Binder mutations against a response regulator receiver protein

The binder covers a largely hydrophobic helical surface, edged with charged side chains, and a neighbouring loop. The target is a response regulator receiver protein from Sphingomonadaceae, possibly just one domain of it, and the binder is a 67-residue, three-helix minibinder.

Target sequence: MRILCVDDDGLVLAVTADLLRELGHDVVEAGGGGRAAEIIAAAGPPIDMLVTDIHMPGGPDGLQLAEYARRQQPGLPVIYFSGLAHVVPRNVEGVVLSKLCSLGQLQQAIEAMH

Starting binder: SEGIERMRRRFKRIARKKPEENLRNFDLLFDMLAAAYLPDISPEGYEELYEEMKRRLDDFMREYYGQ

Predicted structure:
């Protein structure tokens, strides 16, 4: 799959992208919500999944980014990474994972979404 | 073990890409990779691996500065 991976922390982004590539996916990295939104708006190949940090200062945050992405690609699968106690709405469409998840947990989340 | 070897390989690859960030953020890199590859590691095993990998990073950085 072609996965857009978004985090404003460069080390977290590098590790997360590396894990997704380990699972066999093609990964596009974005260092923040603004860059991610530009990639989504571009006329390039569509993404198959969004993997994003929730809290990204300076906006858009991960929830806003997912909403924008789904306007372009309705039903786009989204995985949210949380580094803190869950402040995500219970009815959010997608899967919420800890940034300290296992490779198996990441794989299972991806498989559950197709 | 297989999990430890995969973790070491990934750690080395990431450390070579961003050496300055790895010096500042070794604990984060280690914690993320250990969680990913070694979810069942004991606290004692975790501490031993941490010290081993920190020693290896220090040796790596010394070789680069010594050249």
């Amino acid at each position: 799959m072609r996965i857009l991976c978004v985090d404003d922390d460069g080390l977290v982004l590098a590790v997360t992208a590396d894990l997704l590539r380990e699972l066999g996916h093609d990964v596009v990295e974005a260092g923040g919500g603004g860059r991610a939104a530009e990639i989504i708006a571009a006329a390039g190949p569509p993404i198959d999944m969004l993997v994003t940090d929730i809290h990204m200062p300076g906006g858009p945050d991960g929830l806003q980014l997912a909403e924008y992405a789904r306007r372009q690609q309705p039903g786009l699968p989204v995985i949210y990474f949380s580094g803190l106690a869950h402040v995500v709405p219970r009815n959010v469409e997608g899967v919420v994972l800890s940034k300290l998840c296992s490779l198996g947990q990441l794989q299972q989340a991806i498989e559950a979404m197709h | 073990s297989e999990g430890i070897e995969r973790m070491r390989r990934r750690f080395k690859r990431i450390a070579r890409k961003k050496p300055e960030e790895n010096l500042r953020n070794f604990d984060l890199l280690f914690d993320m990779l250990a969680a990913a590859y070694l979810p069942d590691i004991s606290p004692e095993g975790y501490e031993e691996l941490y010290e081993e990998m920190k020693r290896r990073l220090d040796d790596f950085m010394r070789e680069y500065y010594g050249q």

All structures and mutation effects here are computed predictions, not measurements. Each round mutates the reference, the best binder so far, beginning with the starting design. Residues belong to the binder unless labelled as the target's.

Round 1. Q: How does predicted binding shift, if at all, with D31Y and A35W? A: It shifts far downward, and the reference stays. In helix 2, A35 rests against target L100 and D31 grazes it. The variant cannot be placed reliably. Crowding by the aromatic rings is plausible, but neither mutation is tested alone.

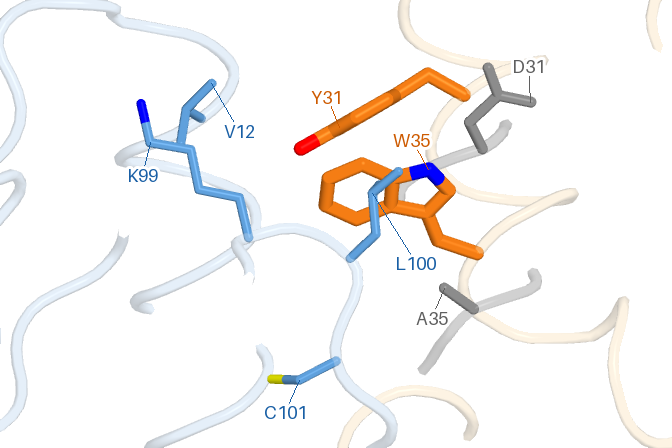
D31Y and A35W overlaid on the earlier pose near target V12, K99, L100 and C101, with old side chains gray, new ones orange and target residues blue. Dashes in these pictures mark polar contacts in a single prediction; only those that persist from model to model count as bonds in the text.

Round 2. Q: Do I14M and A35L sacrifice binding strength? A: Yes, much predicted strength is lost, and both are dropped. In the reference, I14 of helix 1 lies against target V15, and A35 against target L100. Again no reliable pose emerges. Both rounds enlarge A35, suggesting limited room there, though the accompanying mutations could be responsible.

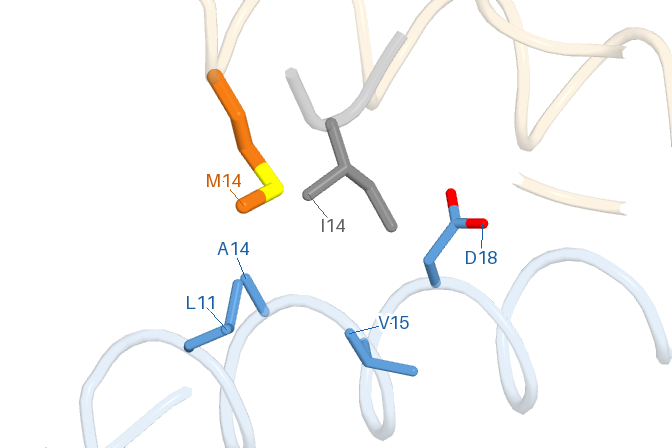
I14M overlaid on the earlier pose near target L11, A14, V15 and D18.

Round 3. Q: Would R10M bind any differently from the reference? A: Yes, far more strongly by prediction, and it becomes the reference. R10 in helix 1 forms salt bridges with target D18 and E22. Methionine still lies against both and also reaches target L19, while I14 gains target A14 and K17 pairs with target D18. A flexible nonpolar chain apparently suits this edge of the hydrophobic patch better than a charge.

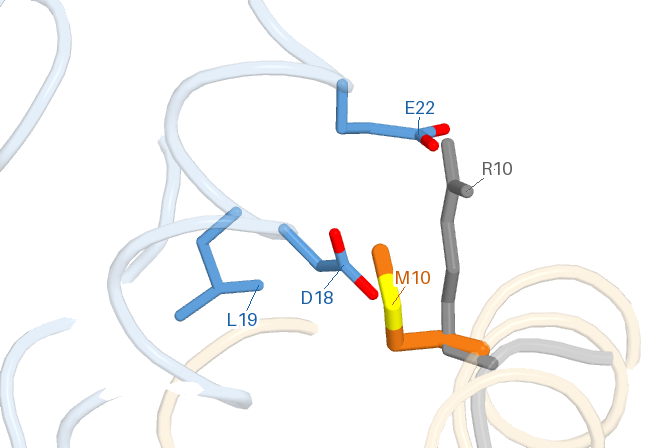
R10M with target D18, L19 and E22.

Round 4. Q: Would omitting A36L mean missing a better binder? A: No, predicted binding declines steeply, so it is dropped. A36 in helix 2 sits against target L19, and its backbone hydrogen-bonds to that of target L103. With leucine, the binder has no dependable placement. So close an approach of backbones probably leaves little space for a larger side chain.

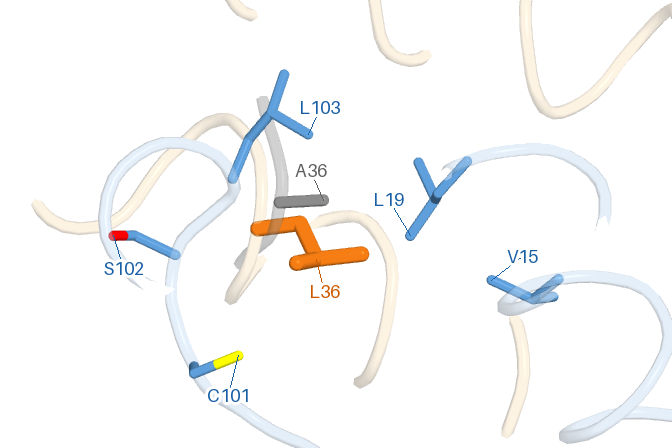
A36L with target V15, L19 and C101 to L103.

Round 5. Q: Which direction does affinity move with K17E? A: Downward, in the prediction, so K17 stays. This helix 1 lysine forms a salt bridge with target D18, despite the positive target R21 nearby. Glutamate finds no lasting partner, and I14 loses target A14 and D18. Replacing attraction to target D18 with repulsion is the likely cost.

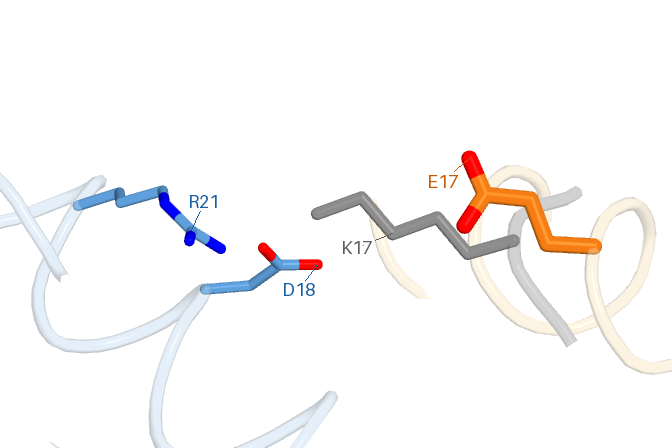
K17E with target D18 and R21.

Round 6. Q: Does M32I improve binding, or is it a liability? A: Neither; it is predicted to be neutral and is not kept. M32 in helix 2 nestles against target V12 and V15. Isoleucine only brushes these, along with target L19, K99 and L100. Several light contacts may make up for the closer packing.

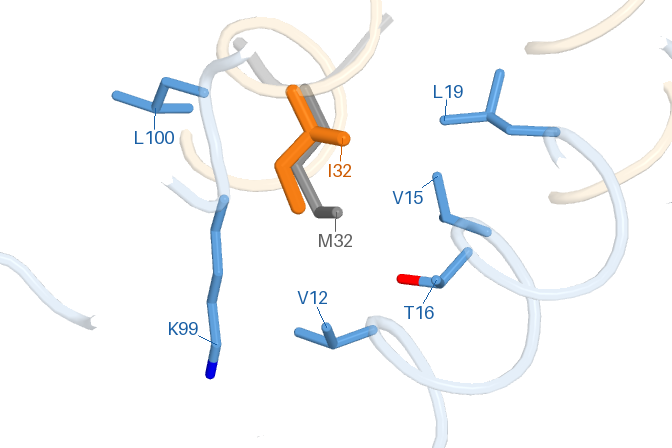
M32I with target V12, V15, T16, L19, K99 and L100.

Round 7. Q: How does predicted binding shift, if at all, with K18L? A: It shifts upward, and K18L joins the reference. In the loop after helix 1, lysine touches target A14, whereas leucine covers target L11 too. This added hydrophobic contact seems to outweigh M10 losing target L19 and I14 losing target A14 and D18.

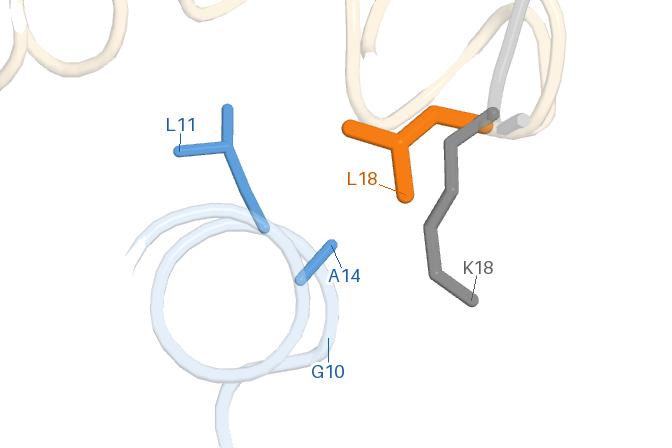
K18L with target G10, L11 and A14.

Round 8. Q: Do N22H and N25F sacrifice binding strength? A: Yes, the predicted loss is large, and neither is kept. In helix 2, N22 leans on target L11 and N25 grazes it. Afterward the binder sits differently, with H22 merely brushing target L11, and F25 target L11 and V15. One or both rings may fit the earlier pose poorly.

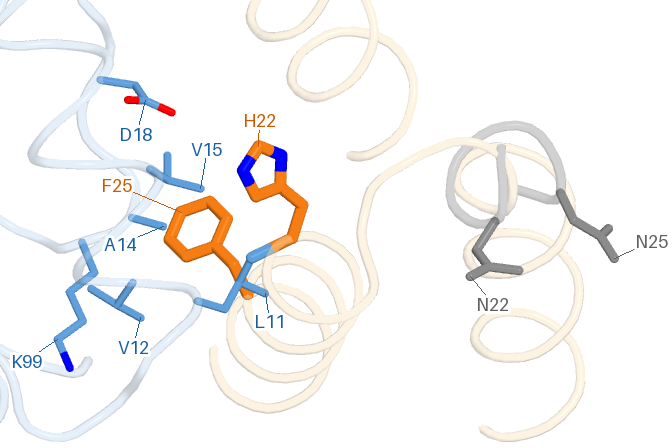
N22H and N25F near target L11, V12, A14 and V15, with the old binder overlaid on the new pose.

Round 9. Q: Would G66A bind any differently from the reference? A: No, essentially no difference is predicted, and the reference stays. Neither residue at this helix 3 position keeps contact with the target. I14 regains target A14 and D18, without evident benefit.

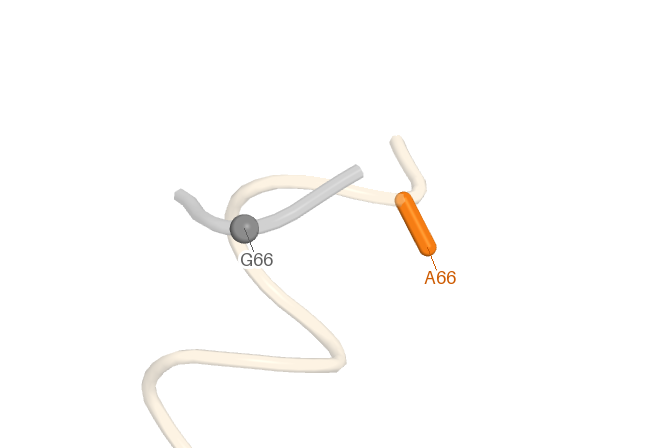
G66A, with the old binder overlaid on the new pose and no target residue nearby.

Round 10. Q: Would omitting N22V with Y50R mean missing a better binder? A: Yes, the pair is predicted to bind better, and both enter the reference. V22 touches target L11 more lightly than asparagine does, and position 50 in helix 3 has no stable target contact either way. N25 gains target L11 and I14 gains target A14 and D18, while L18 loses target A14 and L28 loses target L11. These mixed changes do not reveal which mutation helps.

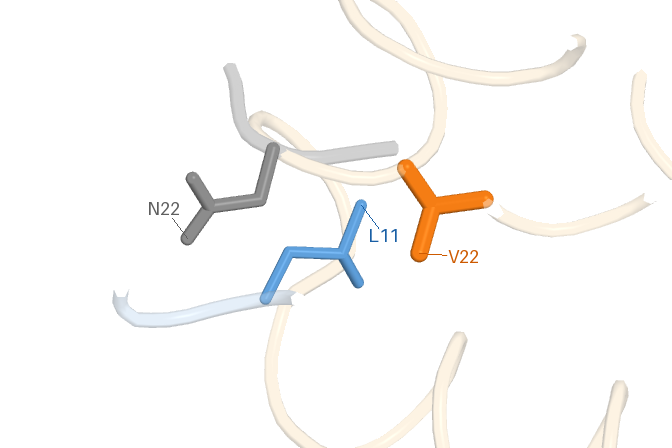
N22V near target L11, with the old binder overlaid on the new pose.

Round 11. Q: Which direction does affinity move with M7F? A: Nowhere; predicted affinity stays about level, and M7 remains. Neither side chain at this helix 1 position engages the target consistently, which may explain why the hydrophobic swap is tolerated.

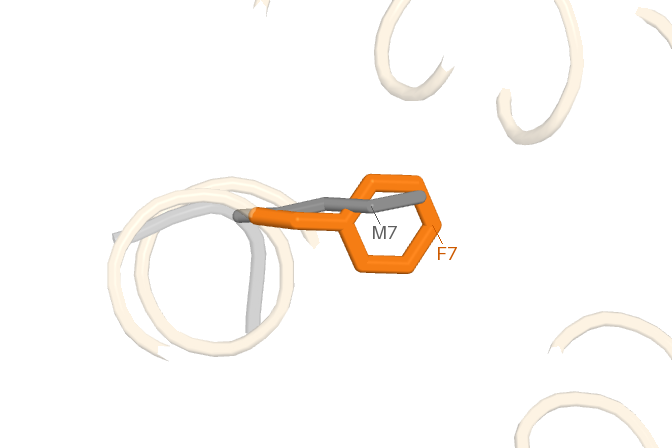
M7F, with no target residue nearby.

Round 12. Q: Do R13G and K17R improve binding, or are they a liability? A: Neither; the pair is computed to be neutral and is not kept. Glycine removes the salt bridges from R13 in helix 1 to target D18 and E22, while R17 preserves the bridge to target D18. I14 loses target A14 and D18. R13 looks dispensable, unless K17R is compensating.

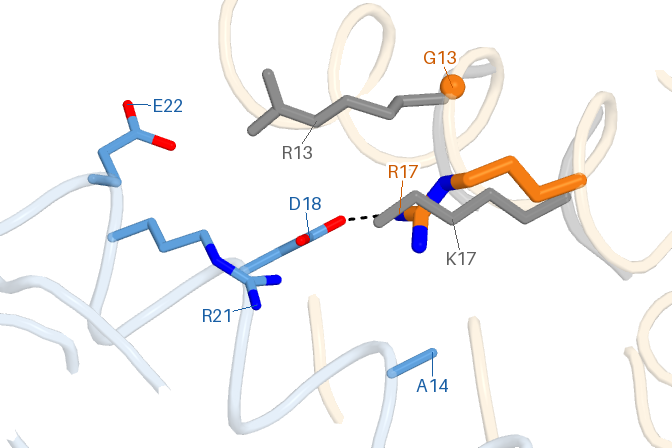
R13G and K17R with target A14, D18, R21 and E22.

Round 13. Q: How does predicted binding shift, if at all, with L33G and A35L? A: It shifts far downward, and both are dropped. In helix 2, L33 skims target V15 and L19, and A35 meets target L100. Neither replacement holds a target contact. The binder moves, separating K17 from target D18 and L29 from target L11. Glycine may loosen the helix, leucine may crowd the target loop, or both.

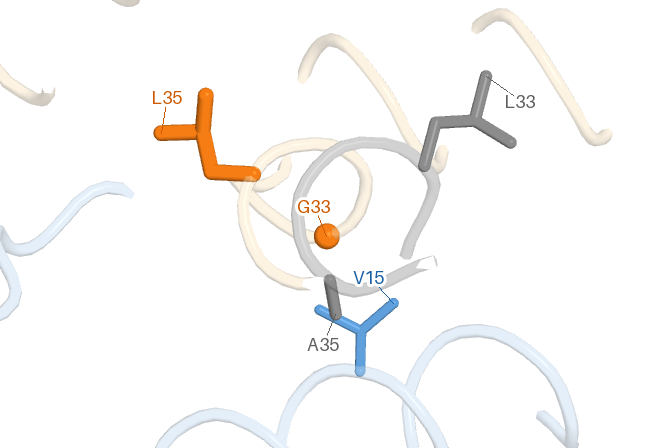
L33G and A35L near target V15, with the old binder overlaid on the new pose.

Round 14. Q: Does L33F sacrifice binding strength? A: Yes, predicted strength falls sharply, so L33 stays. Phenylalanine presses against target V15 and L19, which leucine only skims, but L29 loses target L11. Closer contact need not help: the ring may prevent the rest of helix 2 from seating well.

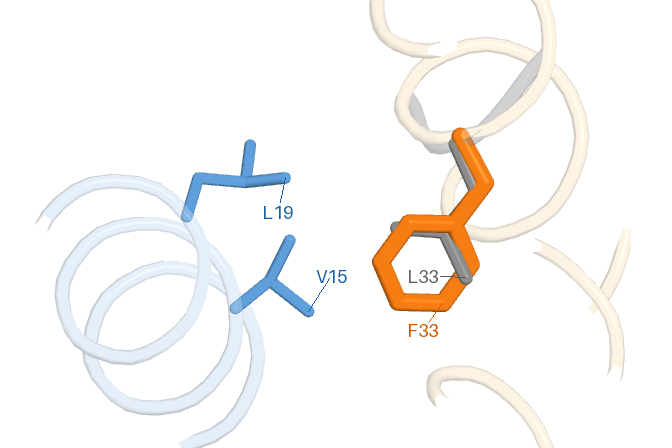
L33F with target V15 and L19.

Round 15. Q: Would L18V with A36I bind any differently from the reference? A: Yes, far more weakly by prediction, and neither is kept. V18 retains target L11 and adds target A14. I36 lies against target L19 and L103 but lacks alanine's backbone hydrogen bond. Y37 loses those same two residues, and L28 replaces N25 against target L11. Bulk at position 36 is the likelier cause, given round 4, though it is not isolated here.

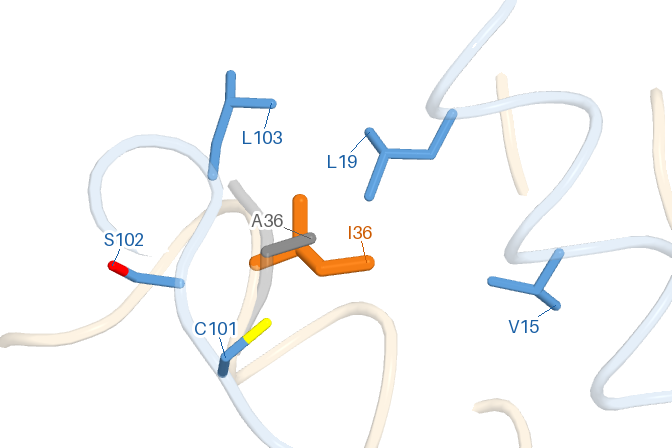
A36I with target V15, L19 and C101 to L103.

Round 16. Q: Would omitting M32L with A36Q mean missing a better binder? A: No, predicted binding declines greatly, and both are dropped. Position 32 trades target V12, V15 and L100 for target K99, and I14 loses target D18. Q36 keeps both the contact with target L19 and the backbone bond to target L103, so that bond alone appears insufficient. Lost hydrophobic packing at 32 or added bulk at 36 could be responsible.

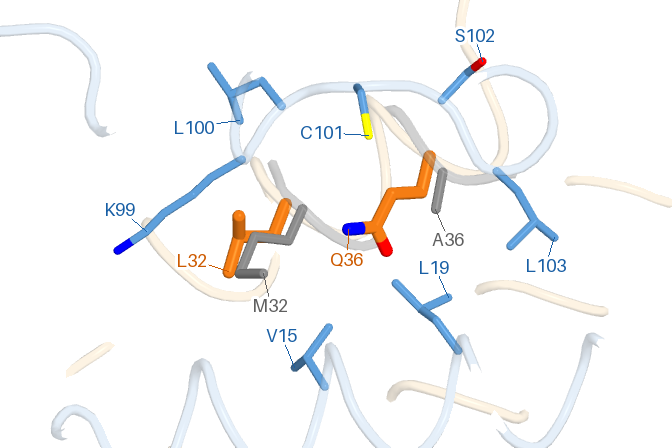
M32L and A36Q with target V15, L19 and K99 to L103.

Round 17. Q: Which direction does affinity move with R6K? A: It is predicted to stay put, and the reference is unchanged. R6 in helix 1 forms a salt bridge with target E22. Lysine keeps the charge but makes no lasting contact, and L29 loses target L11, all at no clear cost.

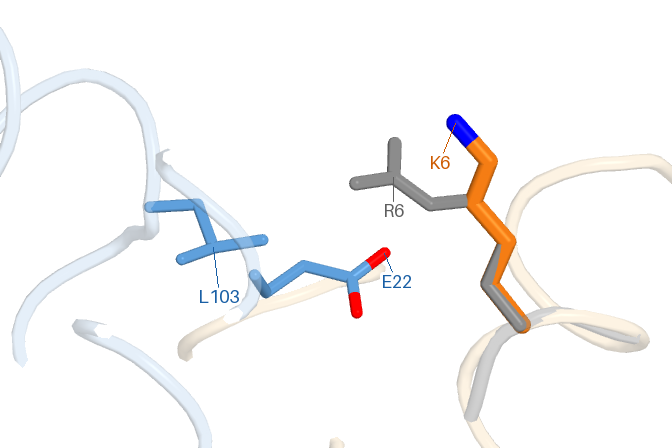
R6K with target E22 and L103.

Round 18. Q: Does R6L improve binding, or is it a liability? A: Neither; modelled binding is about the same, and R6 remains. Leucine gives up the salt bridge and only brushes target E22. Together with R6K, this suggests the bridge adds little, as is common for charge pairs exposed to water.

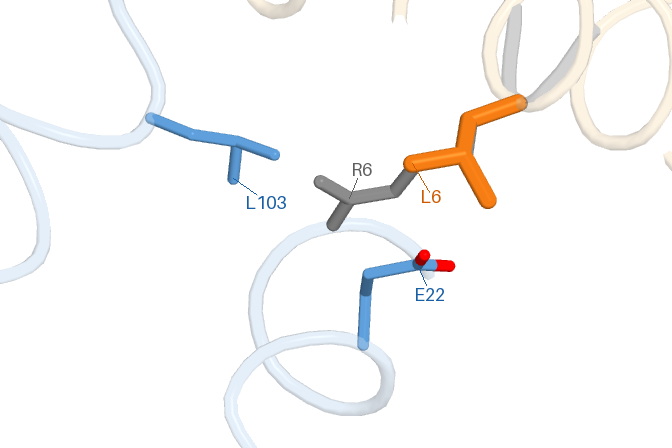
R6L with target E22 and L103.

Round 19. Q: How does predicted binding shift, if at all, with L23E and G66A? A: It shifts upward, and both join the reference. Neither position 23 in helix 2 nor 66 in helix 3 holds a target contact before or after, and L29 loses target L11, so contacts do not explain the gain. G66A alone is neutral in round 9, which points tentatively to L23E or the combination.

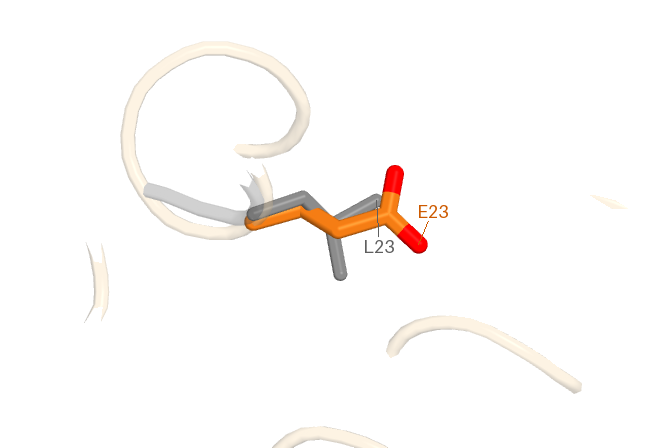
L23E, with no target residue nearby.

The best design of the series carries R10M, K18L, N22V, L23E, Y50R and G66A. It is predicted to bind far better than the start, with a confidently modelled interface.

Final binder: SEGIERMRRMFKRIARKLPEEVERNFDLLFDMLAAAYLPDISPEGYEELREEMKRRLDDFMREYYAQ

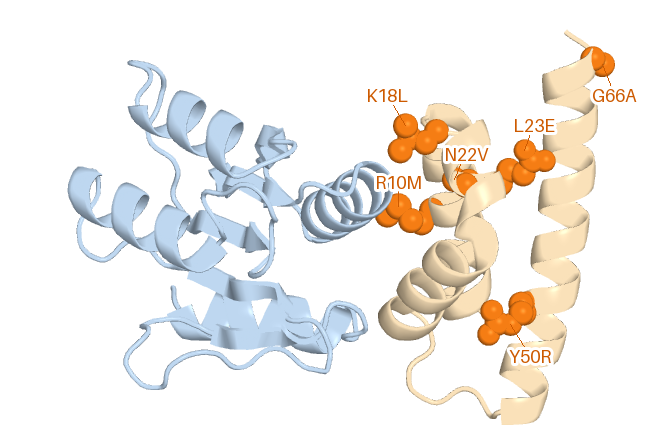
The final complex, with the target pale blue, the binder pale orange and side chains that differ from the start as orange spheres.

Against this target, the predictions favor nonpolar side chains along its exposed helix. The clearest cases are methionine at 10, against target D18, L19 and E22, and leucine at 18, against target L11. I14 and M32 cover target V15, with isoleucine tolerated at 32. A positive residue at 17, facing target D18, is favored over a negative one, while the salt bridges from R6, and perhaps R13, seem optional.

Near the target loop, the predictions favor small residues: alanine at 36, with its backbone bond to target L103, and probably alanine at 35, which is only ever mutated in pairs. Y37 contacts target L19 and L103 and hydrogen-bonds to target E22, and P39 rests on target S102, though neither is varied. The predictions argue against enlarging 35 or 36, placing phenylalanine at 33, or putting rings at both 22 and 25.